# A minibinder against Mini-ribonuclease 3, edit by edit

The target is Mini-ribonuclease 3 from Erysipelotrichales: MMHSGNVLAFVGDAVLSLQVRQYLVEQGITKTKQLQETSVKFVSAMAQADYMKTLLDRNALTEEEMGIYKRGRNAKSASMAKNADVMSYRIATGFEALWGYLHMEGHQERLDELWKEYIETVEI

The starting design is a 72-residue minibinder: MLNAAFDRFRRDAEETFRVNPFTLDQKNALVDIYFDAEDVAYESPDNSPQGLRDFERLKRQFNRLARRFLAQ

Predicted complex (target, then binder):
Amino acid sequence: MMHSGNVLAFVGDAVLSLQVRQYLVEQGITKTKQLQETSVKFVSAMAQADYMKTLLDRNALTEEEMGIYKRGRNAKSASMAKNADVMSYRIATGFEALWGYLHMEGHQERLDELWKEYIETVEI
Amino acid sequence: MLNAAFDRFRRDAEETFRVNPFTLDQKNALVDIYFDAEDVAYESPDNSPQGLRDFERLKRQFNRLARRFLAQ
Repeated sequence: MMHSGNVLAFVGDAVLSLQVRQYLVEQGITKTKQLQETSVKFVSAMAQADYMKTLLDRNALTEEEMGIYKRGRNAKSASMAKNADVMSYRIATGFEALWGYLHMEGHQERLDELWKEYIETVEI
Repeated sequence: MLNAAFDRFRRDAEETFRVNPFTLDQKNALVDIYFDAEDVAYESPDNSPQGLRDFERLKRQFNRLARRFLAQ
């Protein structure tokens, strides 16, 4: 069954959060306040949108992946009322939909490739 | 070129959202047009006259709708 963009993003949020938390601990960060503050560099809507824009600029997504990204990006959400940066929020939802899709469909090698690149774009 | 024109539009749209008190419904309507324009910009062949015409039409549509919302 084909999942909606919001459902895929729901999964993708958890996938990214796990990747980030594990990575930061592996980098030697042990204080929980520092872990939380550093994780924002990856899990904030602005950070996700910034990375997603680099993928779009480089034409790095396959046609299938682009379709999934757009499904998340175009999904409407009533919970967005307080977010002044509507475009970043929408792009970040597309990013998370892509992460969720790659995870759920077992495209682990591709997911790891994109995650490795994302790590390299963020200075911790 | 189309990439440069889109980059300028993106910055202008971001500023427009930042400084104006649009409702959520108004933001969603404008953002839908914005992403249509983004898709044209990224998906059009290089130096595509049709891509540029479509982009400029969507940019005008965005600007007209924003002005209408601000006049309310």

The binder meets the target mainly through helix 2, whose acidic residues Asp32, Glu38, Asp39 and Glu43 face a basic patch formed by the target's Lys70, Arg73, Lys76 and Arg90. Binder Val31, Tyr34 and Phe35 cover a surface that includes target Val86, Met87 and Ile91, while binder Tyr42 reaches target Leu56 and Asp57. From helix 1, binder Glu14 and Phe17 also rest against target Met87.

All structures and outcomes here are computed, and none has been confirmed by experiment. Each variant is made from, and compared with, the best design so far, called the baseline. Edits always refer to binder residues.

## Helix 2 and the target's basic patch

When introduced into this binder, V31Y is predicted to impair binding. Val31 sits against target Val86 and Arg90, and tyrosine keeps both while also reaching Met87. However, binder Glu14 and Phe17 lose their own contact with that methionine, which suggests that the larger ring crowds its neighbours.

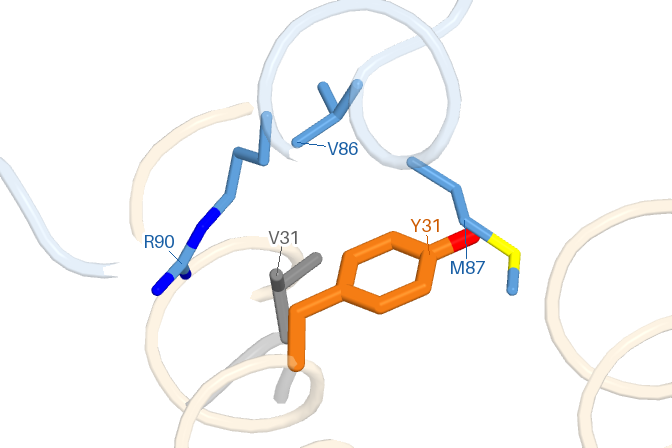
V31Y, with the old side chain in gray, the new one in orange, and target Val86, Met87 and Arg90 in blue. These views use one predicted model apiece and draw its polar contacts as dashes; the description keeps to bonds found in a majority of the models.

The D39Y variant is expected to bind far less tightly than the baseline. Asp39 forms salt bridges, or pairings of opposite charges, with target Lys70 and Arg73. With tyrosine, the binder cannot be placed reliably on the target, so there are no new contacts to read. Losing the negative charge is a plausible cause.

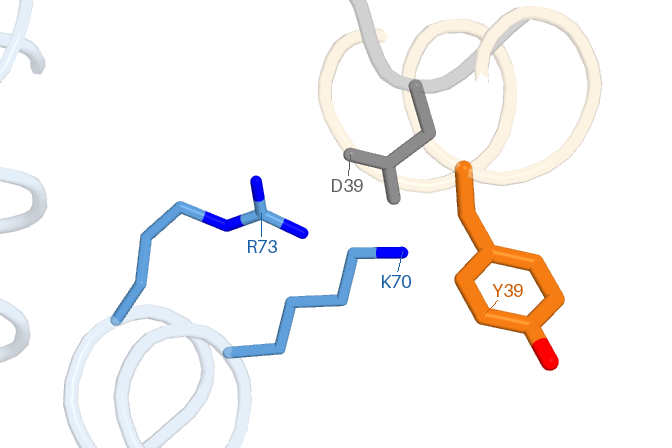
D39Y beside target Lys70 and Arg73.

## Helix 1 and Glu38, from target Lys53 to Arg73

The modelled outcome of D7R is a more stable complex. Asp7 has no lasting contact with the target, whereas arginine lies against target Asp57, where a positive charge is probably more welcome than a negative one. Elsewhere, binder Arg10 gains contact with target Lys53, binder Val31 reaches target Met87, and binder Glu38 hydrogen-bonds to target Tyr69. Binder Leu24 loosens from target Met80, and binder Asp39 loses its salt bridge to target Lys70. D7R is carried forward as the new baseline.

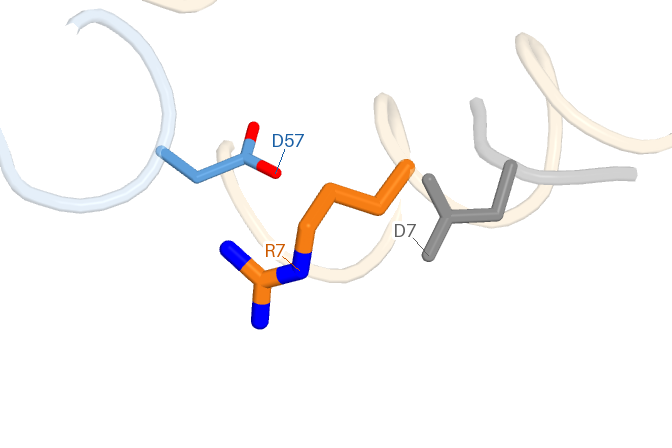
D7R beside target Asp57.

In the E38P variant, predicted binding is far weaker than in the baseline. Glu38 touches and hydrogen-bonds to target Tyr69 and pairs with target Arg73. Proline offers neither the charge nor the hydrogen bond, and its lack of a backbone amide hydrogen may also distort helix 2. No dependable bound arrangement emerges, so these possible causes cannot be separated.

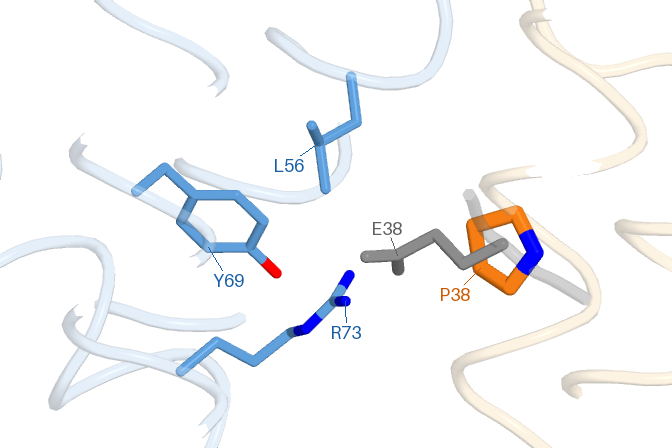
E38P with target Leu56, Tyr69 and Arg73.

For E14F, the prediction is reduced binding. In the current baseline, Glu14 forms a salt bridge with target Lys53. Phenylalanine lies against that lysine and target Met87 but cannot pair with a charge. Here, nonpolar contact appears to be a poor trade for the salt bridge.

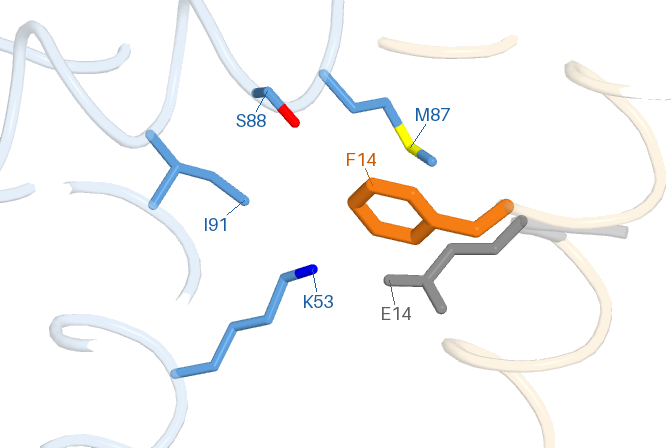
E14F with target Lys53, Met87, Ser88 and Ile91.

Introducing R10E is predicted to impair binding. Arg10 rests against target Lys53 and pairs with target Asp57. Glutamate pairs with Lys53 instead, and binder Glu14 loses its bridge to that lysine. Among other shifts, binder Arg7 takes up a bridge to target Asp57. One reading is that the neighbouring glutamates compete for the same partner, so the new pairing adds little.

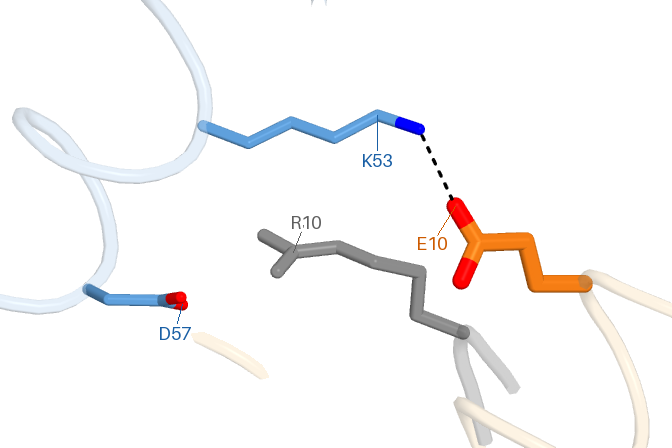
R10E beside target Lys53 and Asp57.

## Along helix 2, from Leu24 to Tyr42

The D39R variant is expected to bind much less tightly than the baseline. Asp39 now touches target Lys70 and pairs with target Arg73. Arginine only grazes the lysine, and binder Glu38 also loses its hold on target Tyr69. The edit removes an attraction and probably adds repulsion from the basic patch.

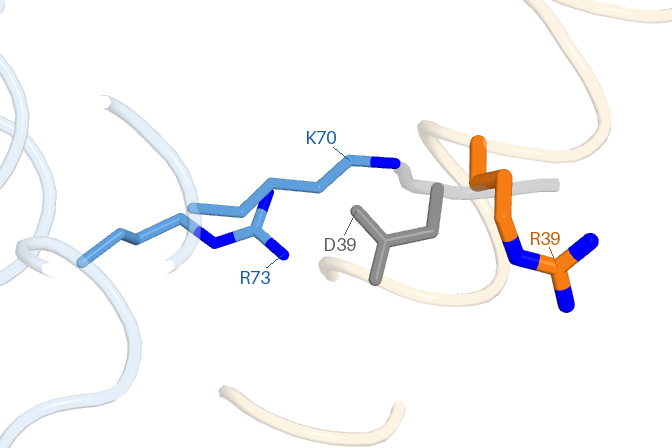
D39R beside target Lys70 and Arg73.

The computed effect of F35L is to destabilize the complex. Phe35 lies against target Arg73, Arg90 and Ile91, a reminder that arginines offer packing surface as well as charge. Leucine keeps the arginines but loses the isoleucine, suggesting that this position needs the reach of the ring.

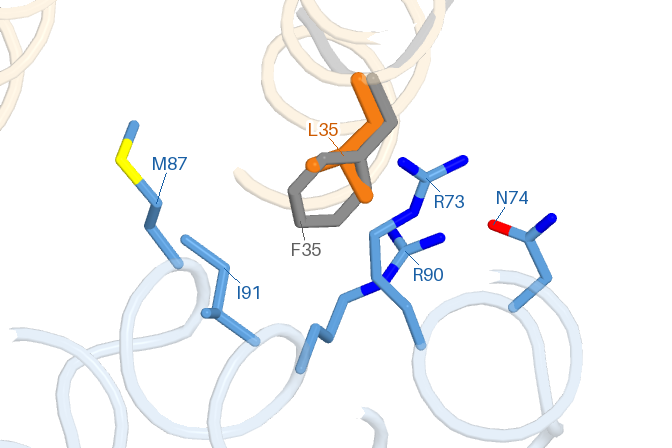
F35L among target Arg73, Asn74, Met87, Arg90 and Ile91.

In the E38Y variant, modelled binding is weaker than in the baseline. Tyrosine touches target Leu56 but gives up glutamate's hydrogen bond to Tyr69 and salt bridge to Arg73. Binder Arg7 and Arg10 also lose contacts around target Lys53 and Asp57. Binder Asp39 and Tyr42 gain interactions, but apparently not enough to compensate.

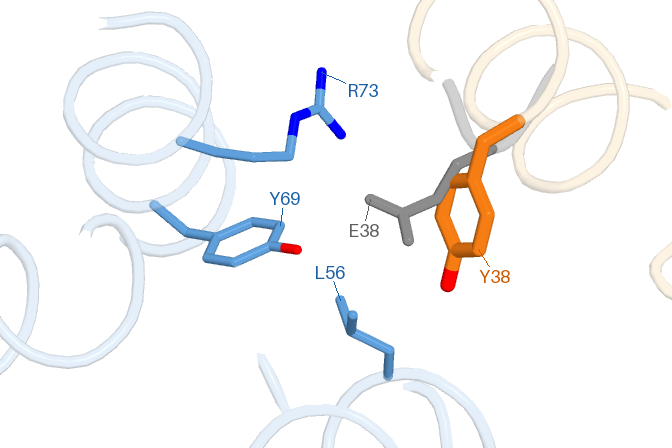
E38Y with target Leu56, Tyr69 and Arg73.

For Y42E, the calculation points to reduced binding. Tyr42 lies over target Leu56 and Asp57 and hydrogen-bonds to the latter. Glutamate instead touches target Met66 and pairs with target Lys70, as binder Asp39 now does too. The broad aromatic surface seems to be worth more here than the added salt bridges.

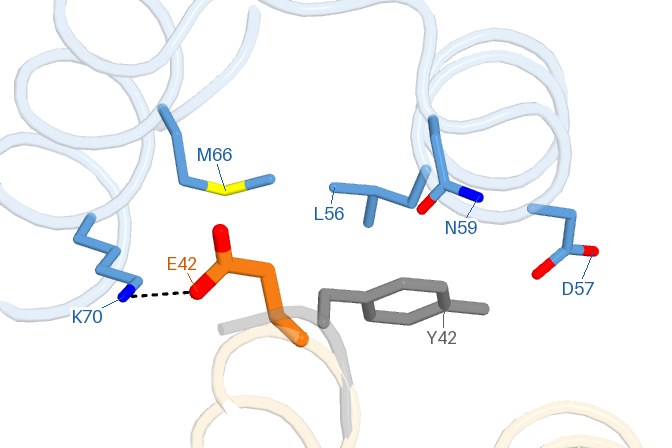
Y42E with target Leu56, Asp57, Asn59, Met66 and Lys70.

Placed in this binder, L24A is predicted to impair binding. Leu24 only brushes target Met80 and Val86. Alanine settles against target Ala81, while binder Val31 loses contact with target Met87. A small shift in how the helix sits could be responsible, though such light contacts do not clearly explain the result.

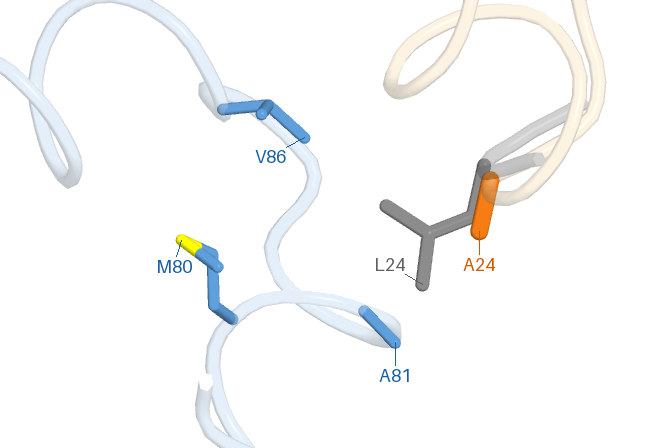
L24A near target Met80, Ala81 and Val86.

The D39P variant is expected to hold the target far less tightly than the baseline. Proline loses the salt bridge to target Arg73 and scarcely reaches Lys70, although binder Asn3 gains a hydrogen bond to the backbone of target Asp57. Helix strain may contribute, but tyrosine and arginine also fare very poorly here, so the missing aspartate is the simplest shared explanation.

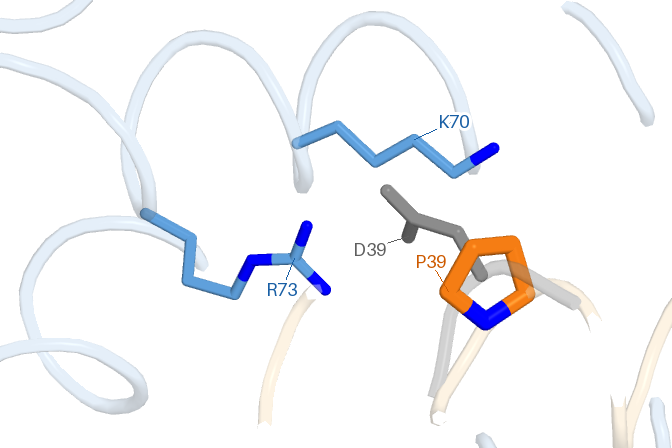
D39P beside target Lys70 and Arg73.

The modelled outcome of F35A is a less stable complex. Alanine keeps contact with target Arg73 but loses Arg90 and Ile91, and binder Tyr42 trades target Asp57 for Met66. As with leucine, a smaller side chain probably leaves uncovered some of the surface that phenylalanine buries.

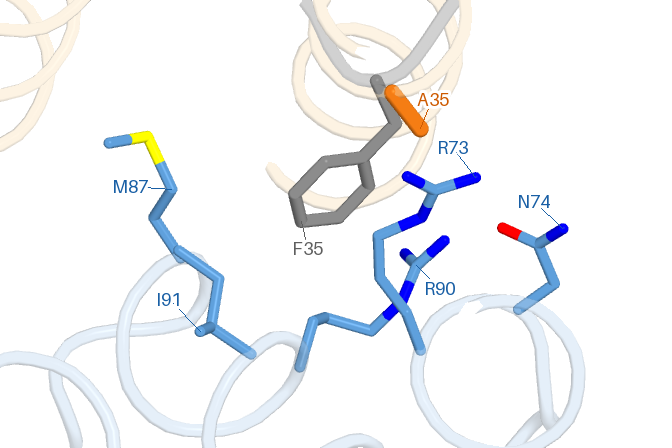
F35A among target Arg73, Asn74, Met87, Arg90 and Ile91.

## Around target Met87

In the Y34F variant, predicted binding is stronger than in the baseline. Both rings rest on target Met87, and removing the hydroxyl may better suit that nonpolar neighbour. The gain could also arise elsewhere: binder Asn3 now hydrogen-bonds to the backbone of target Asp57, and binder Tyr42 moves from target Asp57 to Asn59. Less favorably, binder Arg10 comes close to the like charge of target Lys53, and binder Asp39 leaves target Lys70. The edit is kept, making D7R+Y34F the baseline.

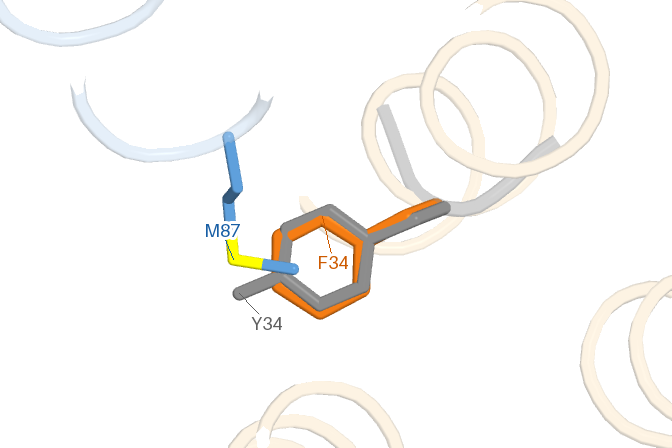
Y34F beside target Met87.

For V31I, the prediction is reduced binding. Isoleucine touches target Val86, Met87 and Arg90 just as valine does. Binder Leu24 and Asp39 gain contacts, while binder Asn3 loses its hydrogen bond. The local contacts do not explain the drop, but together with V31Y it suggests little room for added bulk.

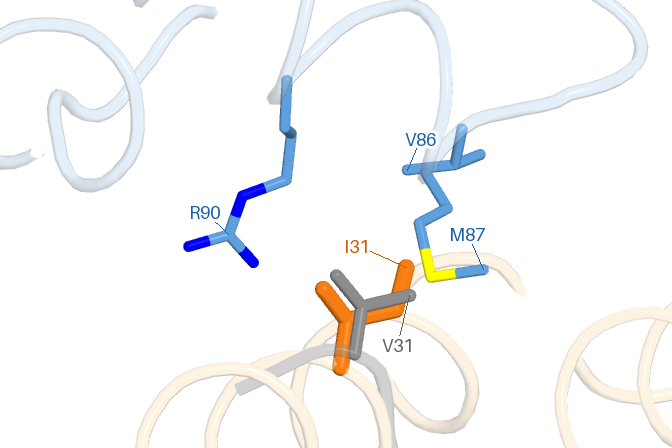
V31I with target Val86, Met87 and Arg90.

When introduced into the baseline, A13V has essentially no predicted effect on binding. Ala13 is at the edge of contact with target Met87, and valine closes the gap, while binder Asp39 regains contact with target Lys70. More contact does not always make a better design, and the edit is not carried forward.

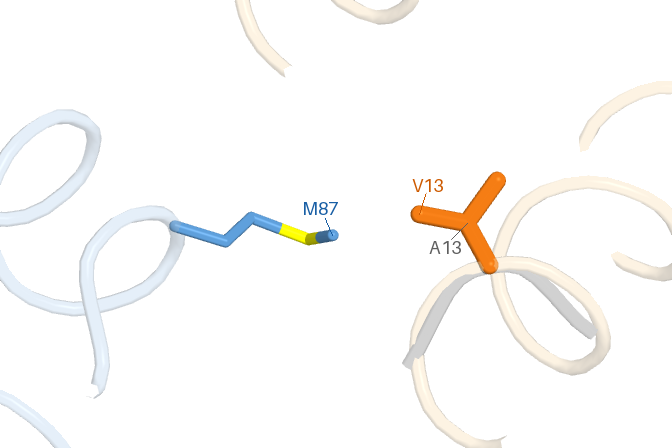
A13V beside target Met87.

## Polar contacts at target Tyr69, Arg73 and Arg90

The E38Y variant, now built on D7R+Y34F, is expected to bind far less tightly than the baseline. Tyrosine keeps glutamate's contact with target Leu56 but again loses Tyr69 and Arg73. Binder Asn3 and Tyr42 also lose hydrogen bonds to the target backbone, at Asp57 and Leu61 respectively. A regained bridge from binder Asp39 to target Lys70 apparently cannot make up for this.

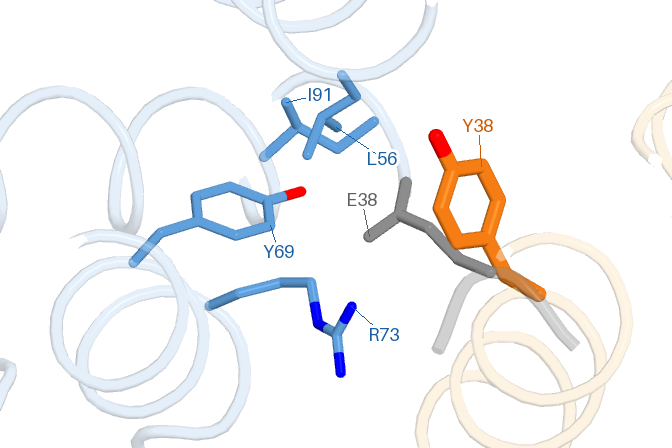
E38Y with target Leu56, Tyr69, Arg73 and Ile91.

The computed effect of E38L is a large loss of complex stability. Leucine makes no persistent contact where glutamate engages target Leu56, Tyr69 and Arg73, and binder Asn3 and Val31 each lose a partner. Because leucine generally suits helices, this result points to the missing carboxylate more than to backbone disruption.

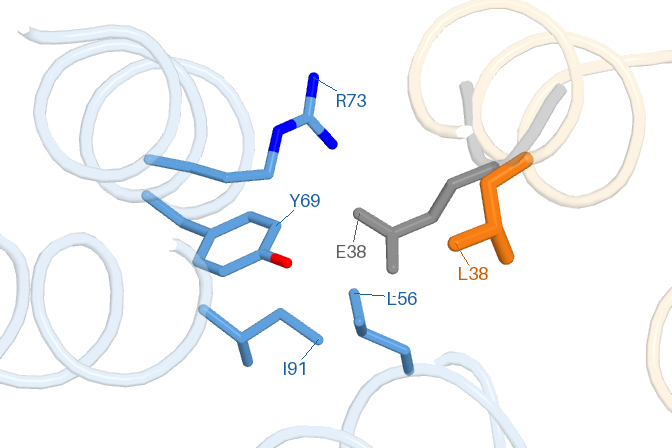
E38L with target Leu56, Tyr69, Arg73 and Ile91.

In the N28H variant, predicted binding is about as strong as in the baseline. Histidine preserves the hydrogen bond from Asn28 to target Arg90 and adds contact with target Val86. The two side chains seem to do the same job, and the baseline stays as it is.

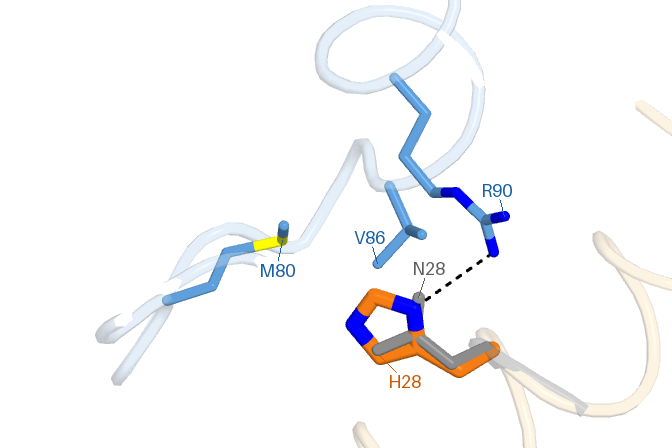
N28H near target Met80, Val86 and Arg90.

## The whole interface

The best design is D7R+Y34F, which is predicted to bind far better than the starting design: MLNAAFRRFRRDAEETFRVNPFTLDQKNALVDIFFDAEDVAYESPDNSPQGLRDFERLKRQFNRLARRFLAQ

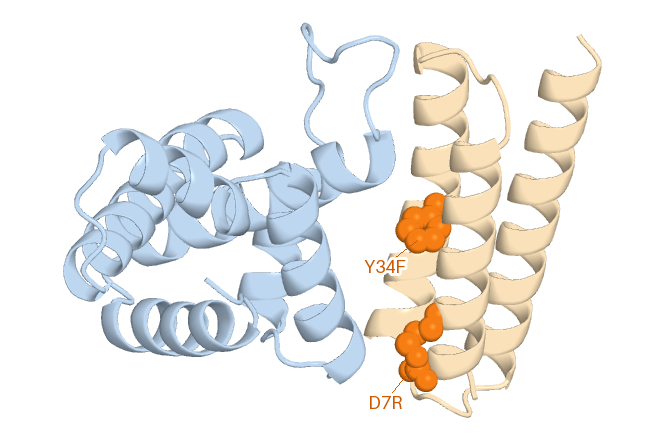
The final complex, with the target in pale blue, the binder in pale orange, and the side chains changed by D7R+Y34F as orange spheres.

The predictions favor a binder that presents acidic side chains to the target's basic patch. Binder Glu38 and Asp39 are the most sensitive positions tested: both pair with target Arg73, and Glu38 also hydrogen-bonds to target Tyr69. Binder Asp32 and Glu43 extend this pattern to target Arg90 and Lys70, though no variant tests them.

Beside those charges, the predictions favor closely fitted packing. On the binder, that means a compact valine at 31, phenylalanine at 34 against target Met87, phenylalanine at 35 reaching target Ile91, tyrosine at 42, and leucine over alanine at 24. On helix 1, they favor arginines at 7 and 10 near target Asp57, and glutamate at 14 for target Lys53. Binder positions 13 and 28 tolerate valine and histidine respectively, without clear gain.

The edits to avoid, by the same predictions, are those that replace the acids at 38 or 39, whether with proline, a nonpolar or aromatic group, or a positive charge. Enlarging Val31, shrinking Phe35, and putting an acid at 10 or 42 are also disfavored, even where the new side chain finds a contact of its own.